# Side-chain replacements in a minibinder against a bacterial anti-sigma factor antagonist

Target, the anti-sigma factor antagonist: MSSLSFLEKTYLNWSVLSVDGQIDSKTVGEFKEALDQKLLTSKCLAIDLTLVRFMSSAGLRALLVLHHQTSSQGLSLVFVGINEDIQDVMRVTGFHQHFTLVSSLDELQPAVQ

Starting minibinder: MSEKEKKILIKMIEIMEEVFEIWFEFYMRLKRAVRRLKREGDEKNAYKLKIYERYLPSMRENLKEMNPELNKAILILLNN

Every structure described here, and every gain, loss or lack of change, was computed rather than measured.

## Step 1: p.Asn67Ala

With p.Asn67Ala, in the binder's second helix, predicted affinity fell. Asn67 had hydrogen-bonded to target Arg61 and the backbone of Thr93 while resting against Thr93 and Phe95. Alanine kept only the Thr93 packing, and binder Asn71 also lost its bond to Arg61. New contacts elsewhere, including some to target Asp88, apparently could not make up for the missing amide. The starting design remained the template, the best design so far and the basis for further replacement.

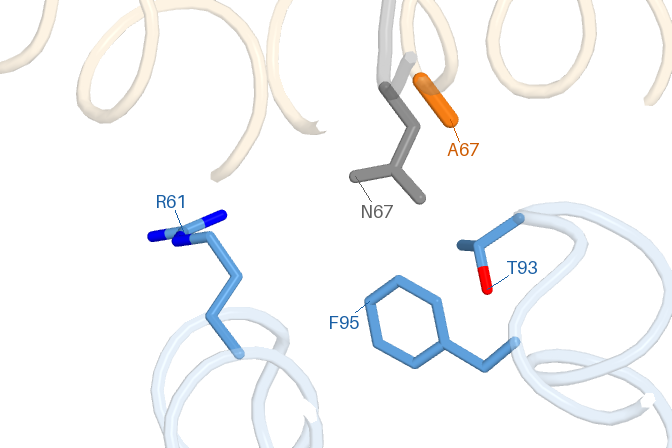
Close-up of p.Asn67Ala, with the old side chain in gray, the new one in orange, and target Arg61, Thr93 and Phe95 in blue. Dashes in these pictures mark polar contacts in a single prediction; a bond that most other predictions lack is treated as absent in the text.

## Step 2: p.Lys31Arg

The replacement p.Lys31Arg, in the first helix, was predicted to stabilize the complex. Lysine had formed a salt bridge with target Asp88 alone, whereas arginine bridged Asp85 and Asp88 and also lay against Val89. These aspartates sit about a helical turn apart, and the broad guanidinium group probably spanned them better than lysine's compact amine could. This variant became the template.

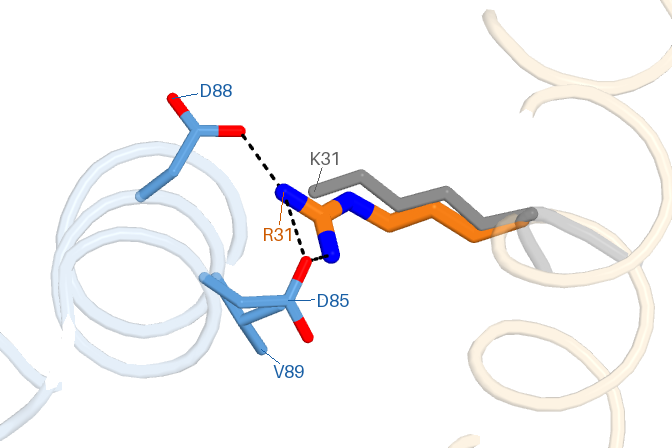
The p.Lys31Arg site with target Asp85, Asp88 and Val89.

## Step 3: p.Asn67Leu

By the model, p.Asn67Leu made the design far less likely to bind. In the template, Asn67 hydrogen-bonded to target Arg61 and to the backbone of Thr93 and Gly94. Leucine is close in size but can make none of those bonds, so it may have left polar target groups without a partner. The variant could not be placed reliably on the target, leaving no new contacts to inspect.

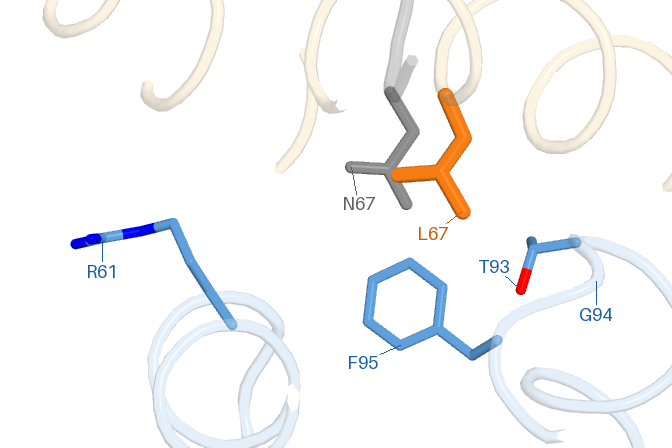
Target Arg61, Thr93, Gly94 and Phe95 around p.Asn67Leu.

## Step 4: p.Tyr27Phe/p.Met28Phe

The first-helix pair p.Tyr27Phe/p.Met28Phe was computed to be unfavorable. Phe27 kept tyrosine's contact with target Thr93 and added Val92. Phe28 reached target Phe54, Asp85 and Ile86 as well as Val89, methionine's only partner. Meanwhile, binder Arg31 lost its hold on Asp85 and Val89, and binder Asn67 lost its bond to the target's Gly94 backbone. The extra packing may have come at the expense of more useful polar contacts, though the step did not separate the two replacements. The template was unchanged.

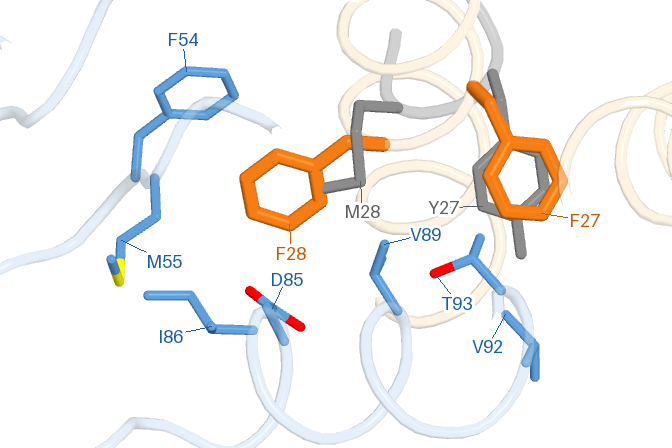
View of p.Tyr27Phe/p.Met28Phe with target Phe54, Met55, Asp85, Ile86, Val89, Val92 and Thr93.

## Step 5: p.Arg31Gly

The p.Arg31Gly variant was expected to be a weaker binder. Glycine made no persistent contact with the target, so the salt bridges to Asp85 and Asp88 disappeared, along with this position's packing against Val89. Lost charge pairing was the simplest explanation, and glycine's flexibility may also have loosened the first helix. Arg31 stayed.

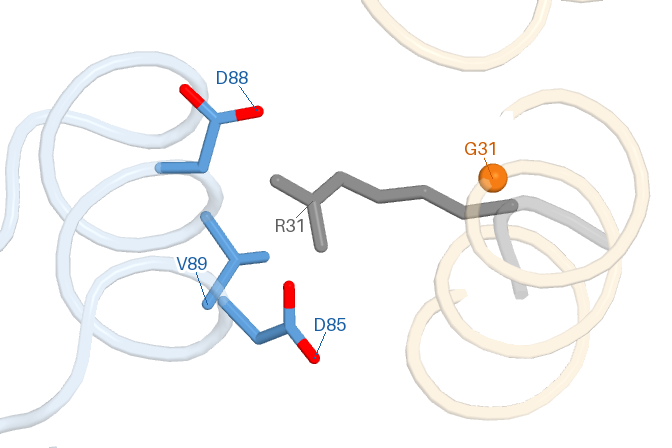
The replacement p.Arg31Gly opposite target Asp85, Asp88 and Val89.

## Step 6: p.Asn67Met

Predicted affinity fell sharply with p.Asn67Met, and no trustworthy arrangement of the complex emerged. Methionine is flexible but cannot reproduce the amide's hydrogen bonds to target Arg61 and the Thr93 and Gly94 backbone. Taken with alanine and leucine, it suggested that the site depended on polar bonding that nonpolar side chains, small or large, did not supply. The template kept Asn67.

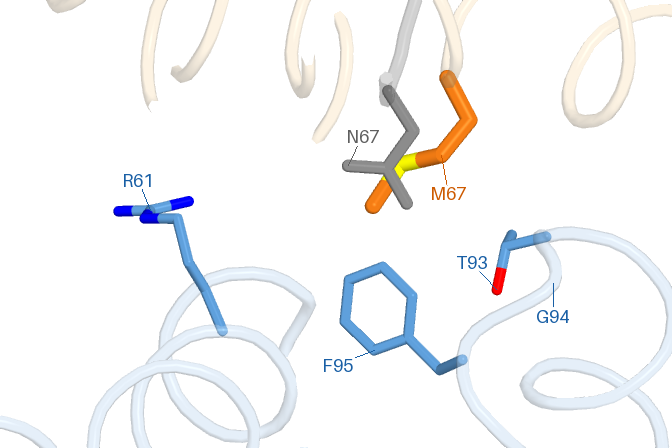
The p.Asn67Met site among target Arg61, Thr93, Gly94 and Phe95.

## Step 7: p.Phe24Gln/p.Asn71Asp

Changing both helices with p.Phe24Gln/p.Asn71Asp was predicted to destabilize the complex severely. Binder Phe24 had covered target Ser56, Ser57, Leu60, Val89 and Phe95, and binder Asn71 had hydrogen-bonded to target Arg61. The variant had no dependable docked structure. Glutamine would put a polar group on a largely hydrophobic patch, a plausible cause, but aspartate introduced a new charge and its share of the effect was unknown. Neither was carried forward.

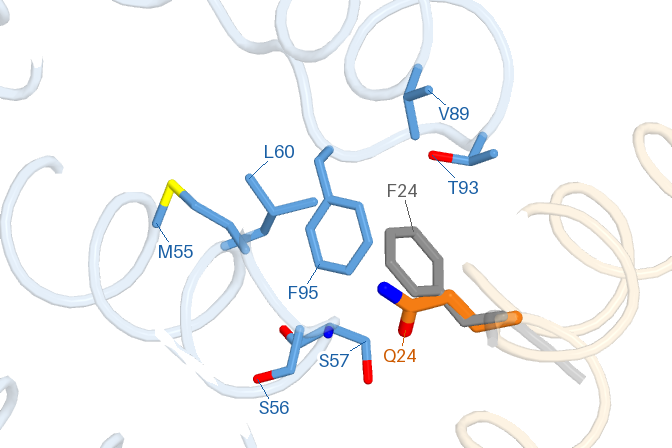
The p.Phe24Gln replacement, with the variant laid onto the earlier design's pose, beside target Met55, Ser56, Ser57, Leu60, Val89, Thr93 and Phe95.

## Step 8: p.Met28Asp

The replacement p.Met28Asp was computed to be roughly neutral. Met28 had leaned on target Val89 from the first helix, while aspartate found no lasting partner. The binder shifted, its Phe24 losing contact with target Ser56 and its Arg31 losing the bridge to target Asp88. The contacts did not explain why these losses cost so little. Met28 remained in the template.

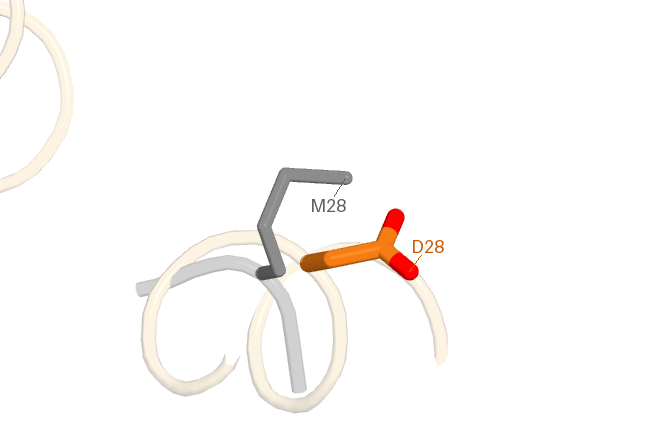
The p.Met28Asp site, with the old binder laid onto the new pose and no target residue near enough to draw.

## Step 9: p.Leu75Phe

Predicted affinity rose with p.Leu75Phe, near the end of the second helix. Both leucine and phenylalanine packed against target His68, and no contacts changed elsewhere. A flat aromatic ring may fit against an imidazole better than a branched aliphatic group does, although the contacts alone did not show a reason. Phe75 joined Arg31 in the template.

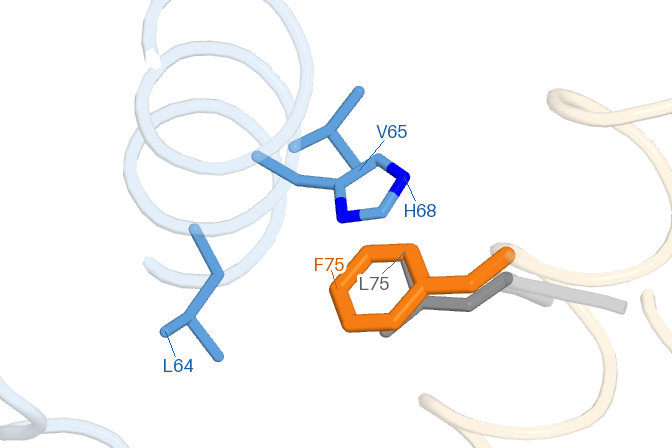
Close-up of p.Leu75Phe with target Leu64, Val65 and His68.

## Step 10: p.Lys64Thr

With p.Lys64Thr, the design was about as likely to bind as before, by the model. Lys64, in the second helix, had lain across target Val92 and Thr93 without forming a salt bridge. The shorter threonine retained only Thr93, which binder Phe24 now touched as well. Lysine's charge and length therefore seemed dispensable, but threonine offered no advantage and was not adopted.

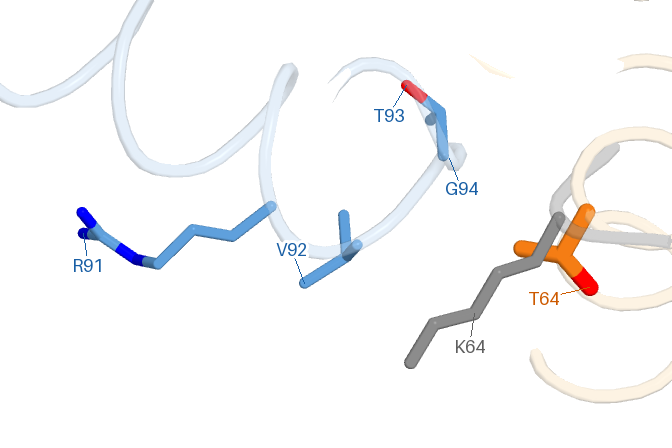
Target Arg91, Val92, Thr93 and Gly94 beside p.Lys64Thr.

## Step 11: p.Phe24Tyr

Introducing p.Phe24Tyr left predicted affinity essentially unchanged. The ring still sat on target Ser56, Ser57, Leu60 and Val89, and tyrosine gained a hydrogen bond to the Met55 backbone while giving up contact with Phe95. The gain and loss may have offset each other, particularly since a hydroxyl must shed water to bond within an interface. The template retained Phe24.

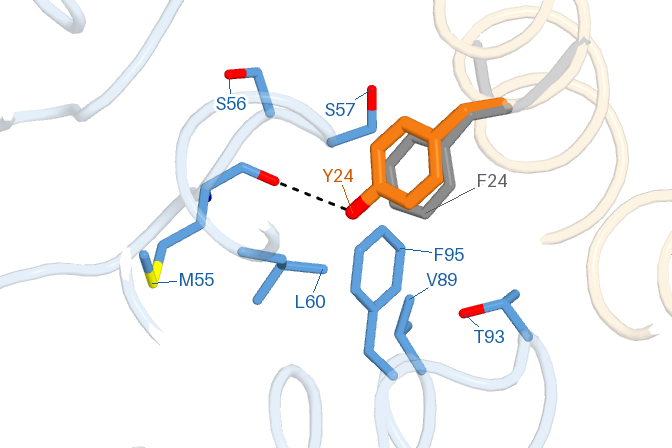
The p.Phe24Tyr site with target Met55, Ser56, Ser57, Leu60, Val89, Thr93 and Phe95.

## Step 12: p.Lys64Gln

The p.Lys64Gln variant was expected to be neither a stronger nor a weaker binder. Glutamine preserved lysine's packing against target Val92 and Thr93 and added a hydrogen bond to the Val92 backbone. That bond perhaps only replaced one to water. As with threonine, the position appeared tolerant, and the template stayed as it was.

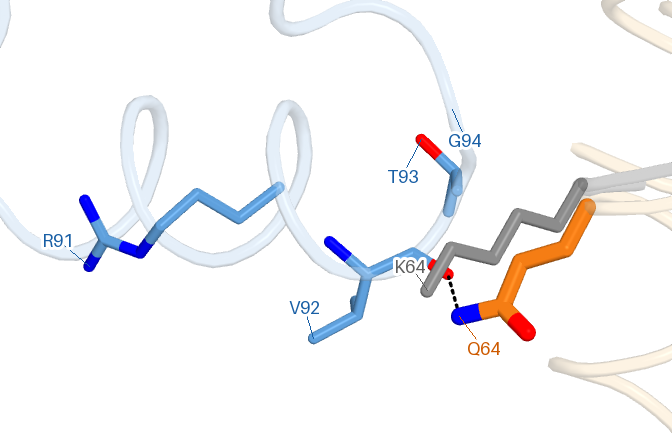
View of p.Lys64Gln alongside target Arg91, Val92, Thr93 and Gly94.

## Step 13: p.Arg35Lys

The first-helix replacement p.Arg35Lys had no appreciable effect on the predicted stability of the complex. Lysine formed a salt bridge with target Asp85 just as arginine had. Unlike binder position 31, this one paired with Asp85 alone, so either positive group presumably sufficed. Arg35 was left in place.

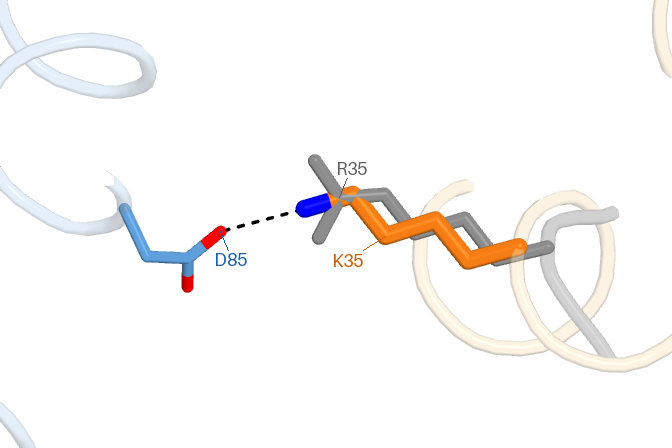
The replacement p.Arg35Lys and target Asp85.

## Step 14: p.Arg31Lys/p.Phe75Glu

The combination p.Arg31Lys/p.Phe75Glu was computed to be highly unfavorable, and the model gave no convincing binding mode. Arg31 had engaged target Asp85, Asp88 and Val89, while Phe75 had rested on target His68. Lysine had already fared less well than arginine at position 31, yet the starting design had docked with it. Exchanging the ring at 75 for a carboxylate therefore probably added to the damage, though it was not tested alone. Both replacements were discarded.

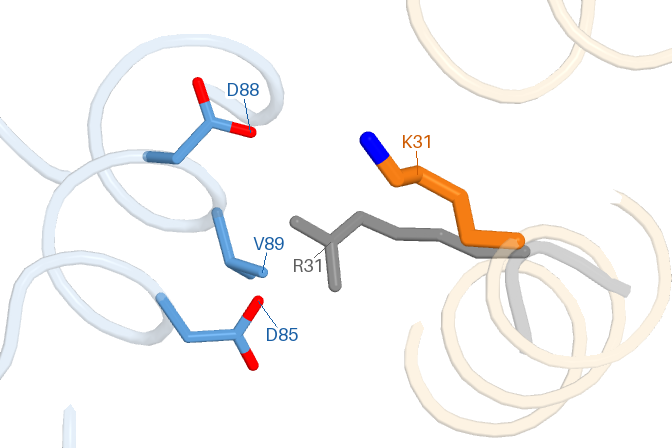
The p.Arg31Lys replacement near target Asp85, Asp88 and Val89, with the variant superimposed on the earlier design's pose.

## Step 15: p.Phe24Leu

According to the model, p.Phe24Leu made binding less likely. Leucine touched target Val89 and Thr93 but no longer reached Ser56, Ser57, Leu60 or Phe95. Its binder neighbors Phe20, Tyr27 and Met28 also lost packing, although binder Glu17 picked up contacts with target Ser57 and Ala58. Since tyrosine had been tolerated, the patch seemed to need the breadth of an aromatic ring as well as hydrophobicity. Phe24 was kept.

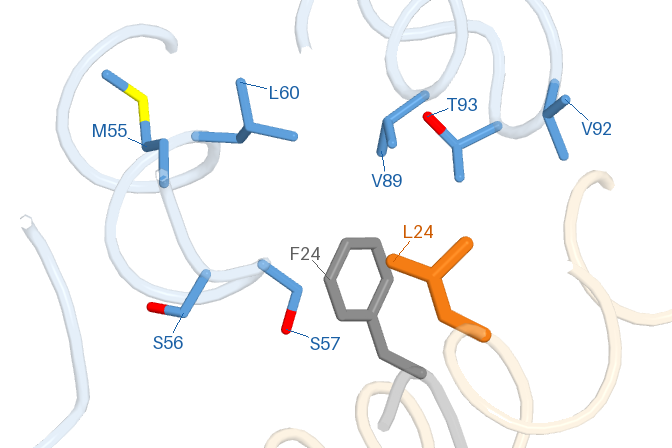
Target Met55, Ser56, Ser57, Leu60, Val89, Val92 and Thr93 around p.Phe24Leu.

## Step 16: p.Arg31Met

The replacement p.Arg31Met was predicted to destabilize the complex. Methionine held on to none of arginine's target partners, not even the hydrophobic Val89, and binder Asn67 lost its bond to the target's Gly94 backbone. Because methionine is long and suits a helix, this pointed to the missing charge pairing with Asp85 and Asp88 as the defect it shared with glycine. The template kept Arg31.

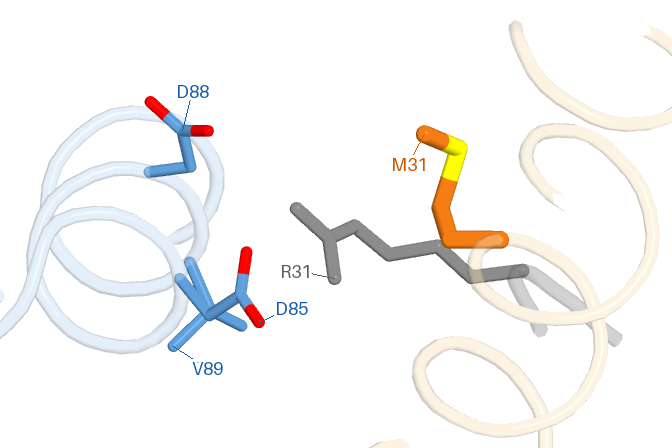
Close-up of p.Arg31Met with target Asp85, Asp88 and Val89.

## Step 17: p.Glu21Ile/p.Asn79Gln

The p.Glu21Ile/p.Asn79Gln variant was expected to be a much weaker binder. In the template, Glu21 on the first helix hydrogen-bonded to target Ser57, and Asn79 at the end of the second bonded to target His68. Isoleucine's side chain cannot hydrogen-bond, and glutamine holds its amide farther out. Either could have mattered, but the variant's placement was too uncertain to interpret, and neither replacement was retained.

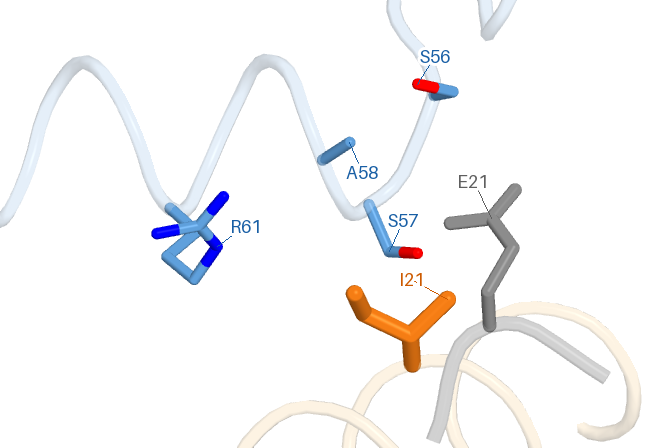
The p.Glu21Ile site with target Ser56, Ser57, Ala58 and Arg61.

## Step 18: p.Tyr27Phe/p.Lys64Phe

Together, p.Tyr27Phe/p.Lys64Phe were computed to be favorable. Phe27 added target Val92 to the Thr93 contact that tyrosine had made, and Phe64 lay against target Thr93 and Gly94 where lysine had touched Val92 and Thr93. Binder Glu21 lost its hydrogen bond to target Ser57. Nonpolar rings from both binder helices now met the end of the same target helix, and may have buried it more effectively. Neither could be credited alone, since Phe27's earlier appearance had also been in a pair. Both entered the template.

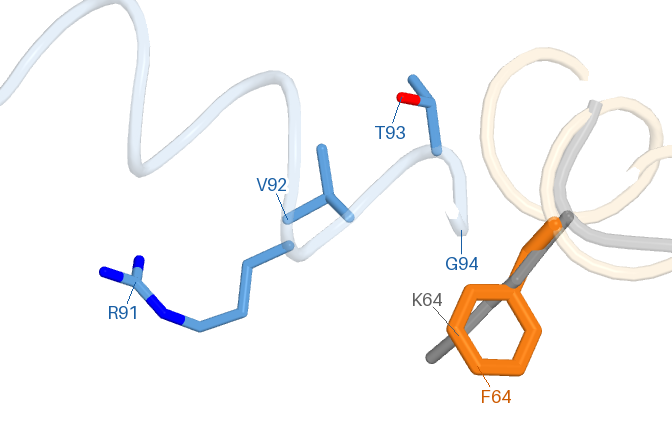
The p.Lys64Phe replacement beside target Arg91, Val92, Thr93 and Gly94.

## Step 19: p.Tyr47Gly/p.Leu70Glu

With p.Tyr47Gly/p.Leu70Glu, both in the second helix, predicted affinity fell steeply. Leu70 had packed against target Arg61. Glutamate formed a salt bridge with that residue instead, but the binder sat differently on the target. Position 47 had no stable target contact before or after, so any harm from glycine was probably indirect, perhaps through a weakened helix. The two effects could not be separated, and the template was unchanged.

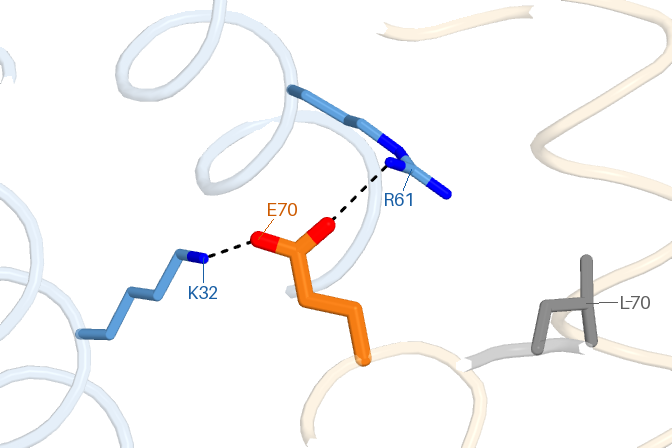
View of p.Leu70Glu with target Lys32 and Arg61, the old binder being laid onto the new pose.

## The resulting design: p.Tyr27Phe/p.Lys31Arg/p.Lys64Phe/p.Leu75Phe

The best design was the template from step 18. It was expected to be a far stronger binder than the starting design, and its interface was modelled with confidence.

Its sequence: MSEKEKKILIKMIEIMEEVFEIWFEFFMRLRRAVRRLKREGDEKNAYKLKIYERYLPSMRENLFEMNPELNKAIFILLNN

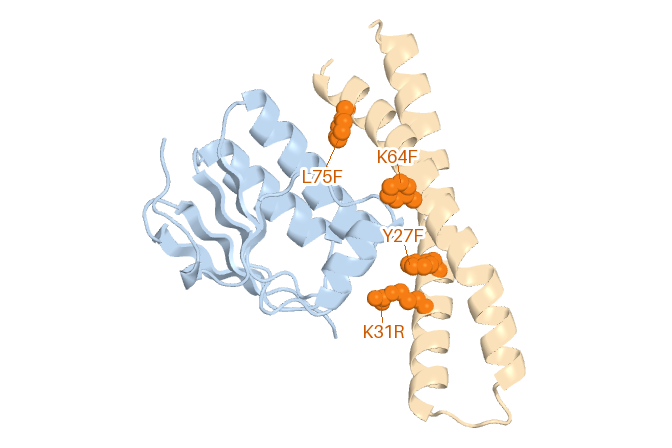
The whole final complex, with the target in pale blue, the binder in pale orange, and the side chains that differ from the start as orange spheres.

## What the predictions favored against this target

On the binder's first helix, the predictions favored an aromatic ring at position 24, either phenylalanine or tyrosine, over the target patch around Ser57, Leu60 and Val89. They preferred arginine at 31 to span target Asp85 and Asp88, while arginine or lysine served equally at 35.

On the second helix, they favored asparagine at 67, bonded to target Arg61 and the backbone of Thr93 and Gly94, and phenylalanine over leucine at 75, against target His68. Phenylalanines at binder positions 27 and 64, around target Val92 to Gly94, were favorable as a pair. Position 64 also tolerated threonine or glutamine, and 28 tolerated aspartate, without predicted gain.

The single replacements to avoid, by the model, were nonpolar side chains at 67, uncharged ones at 31 and leucine at 24. Phe28, Gln24, Asp71, Glu75, Ile21, Gln79, Gly47 and Glu70 appeared in the binder only within unfavorable pairs, so the evidence against each was less direct. Added contacts did not in themselves raise predicted affinity. The predictions favored new packing that left the aromatic ring at 24, the salt bridges at 31 and the hydrogen bonds at 67 in place.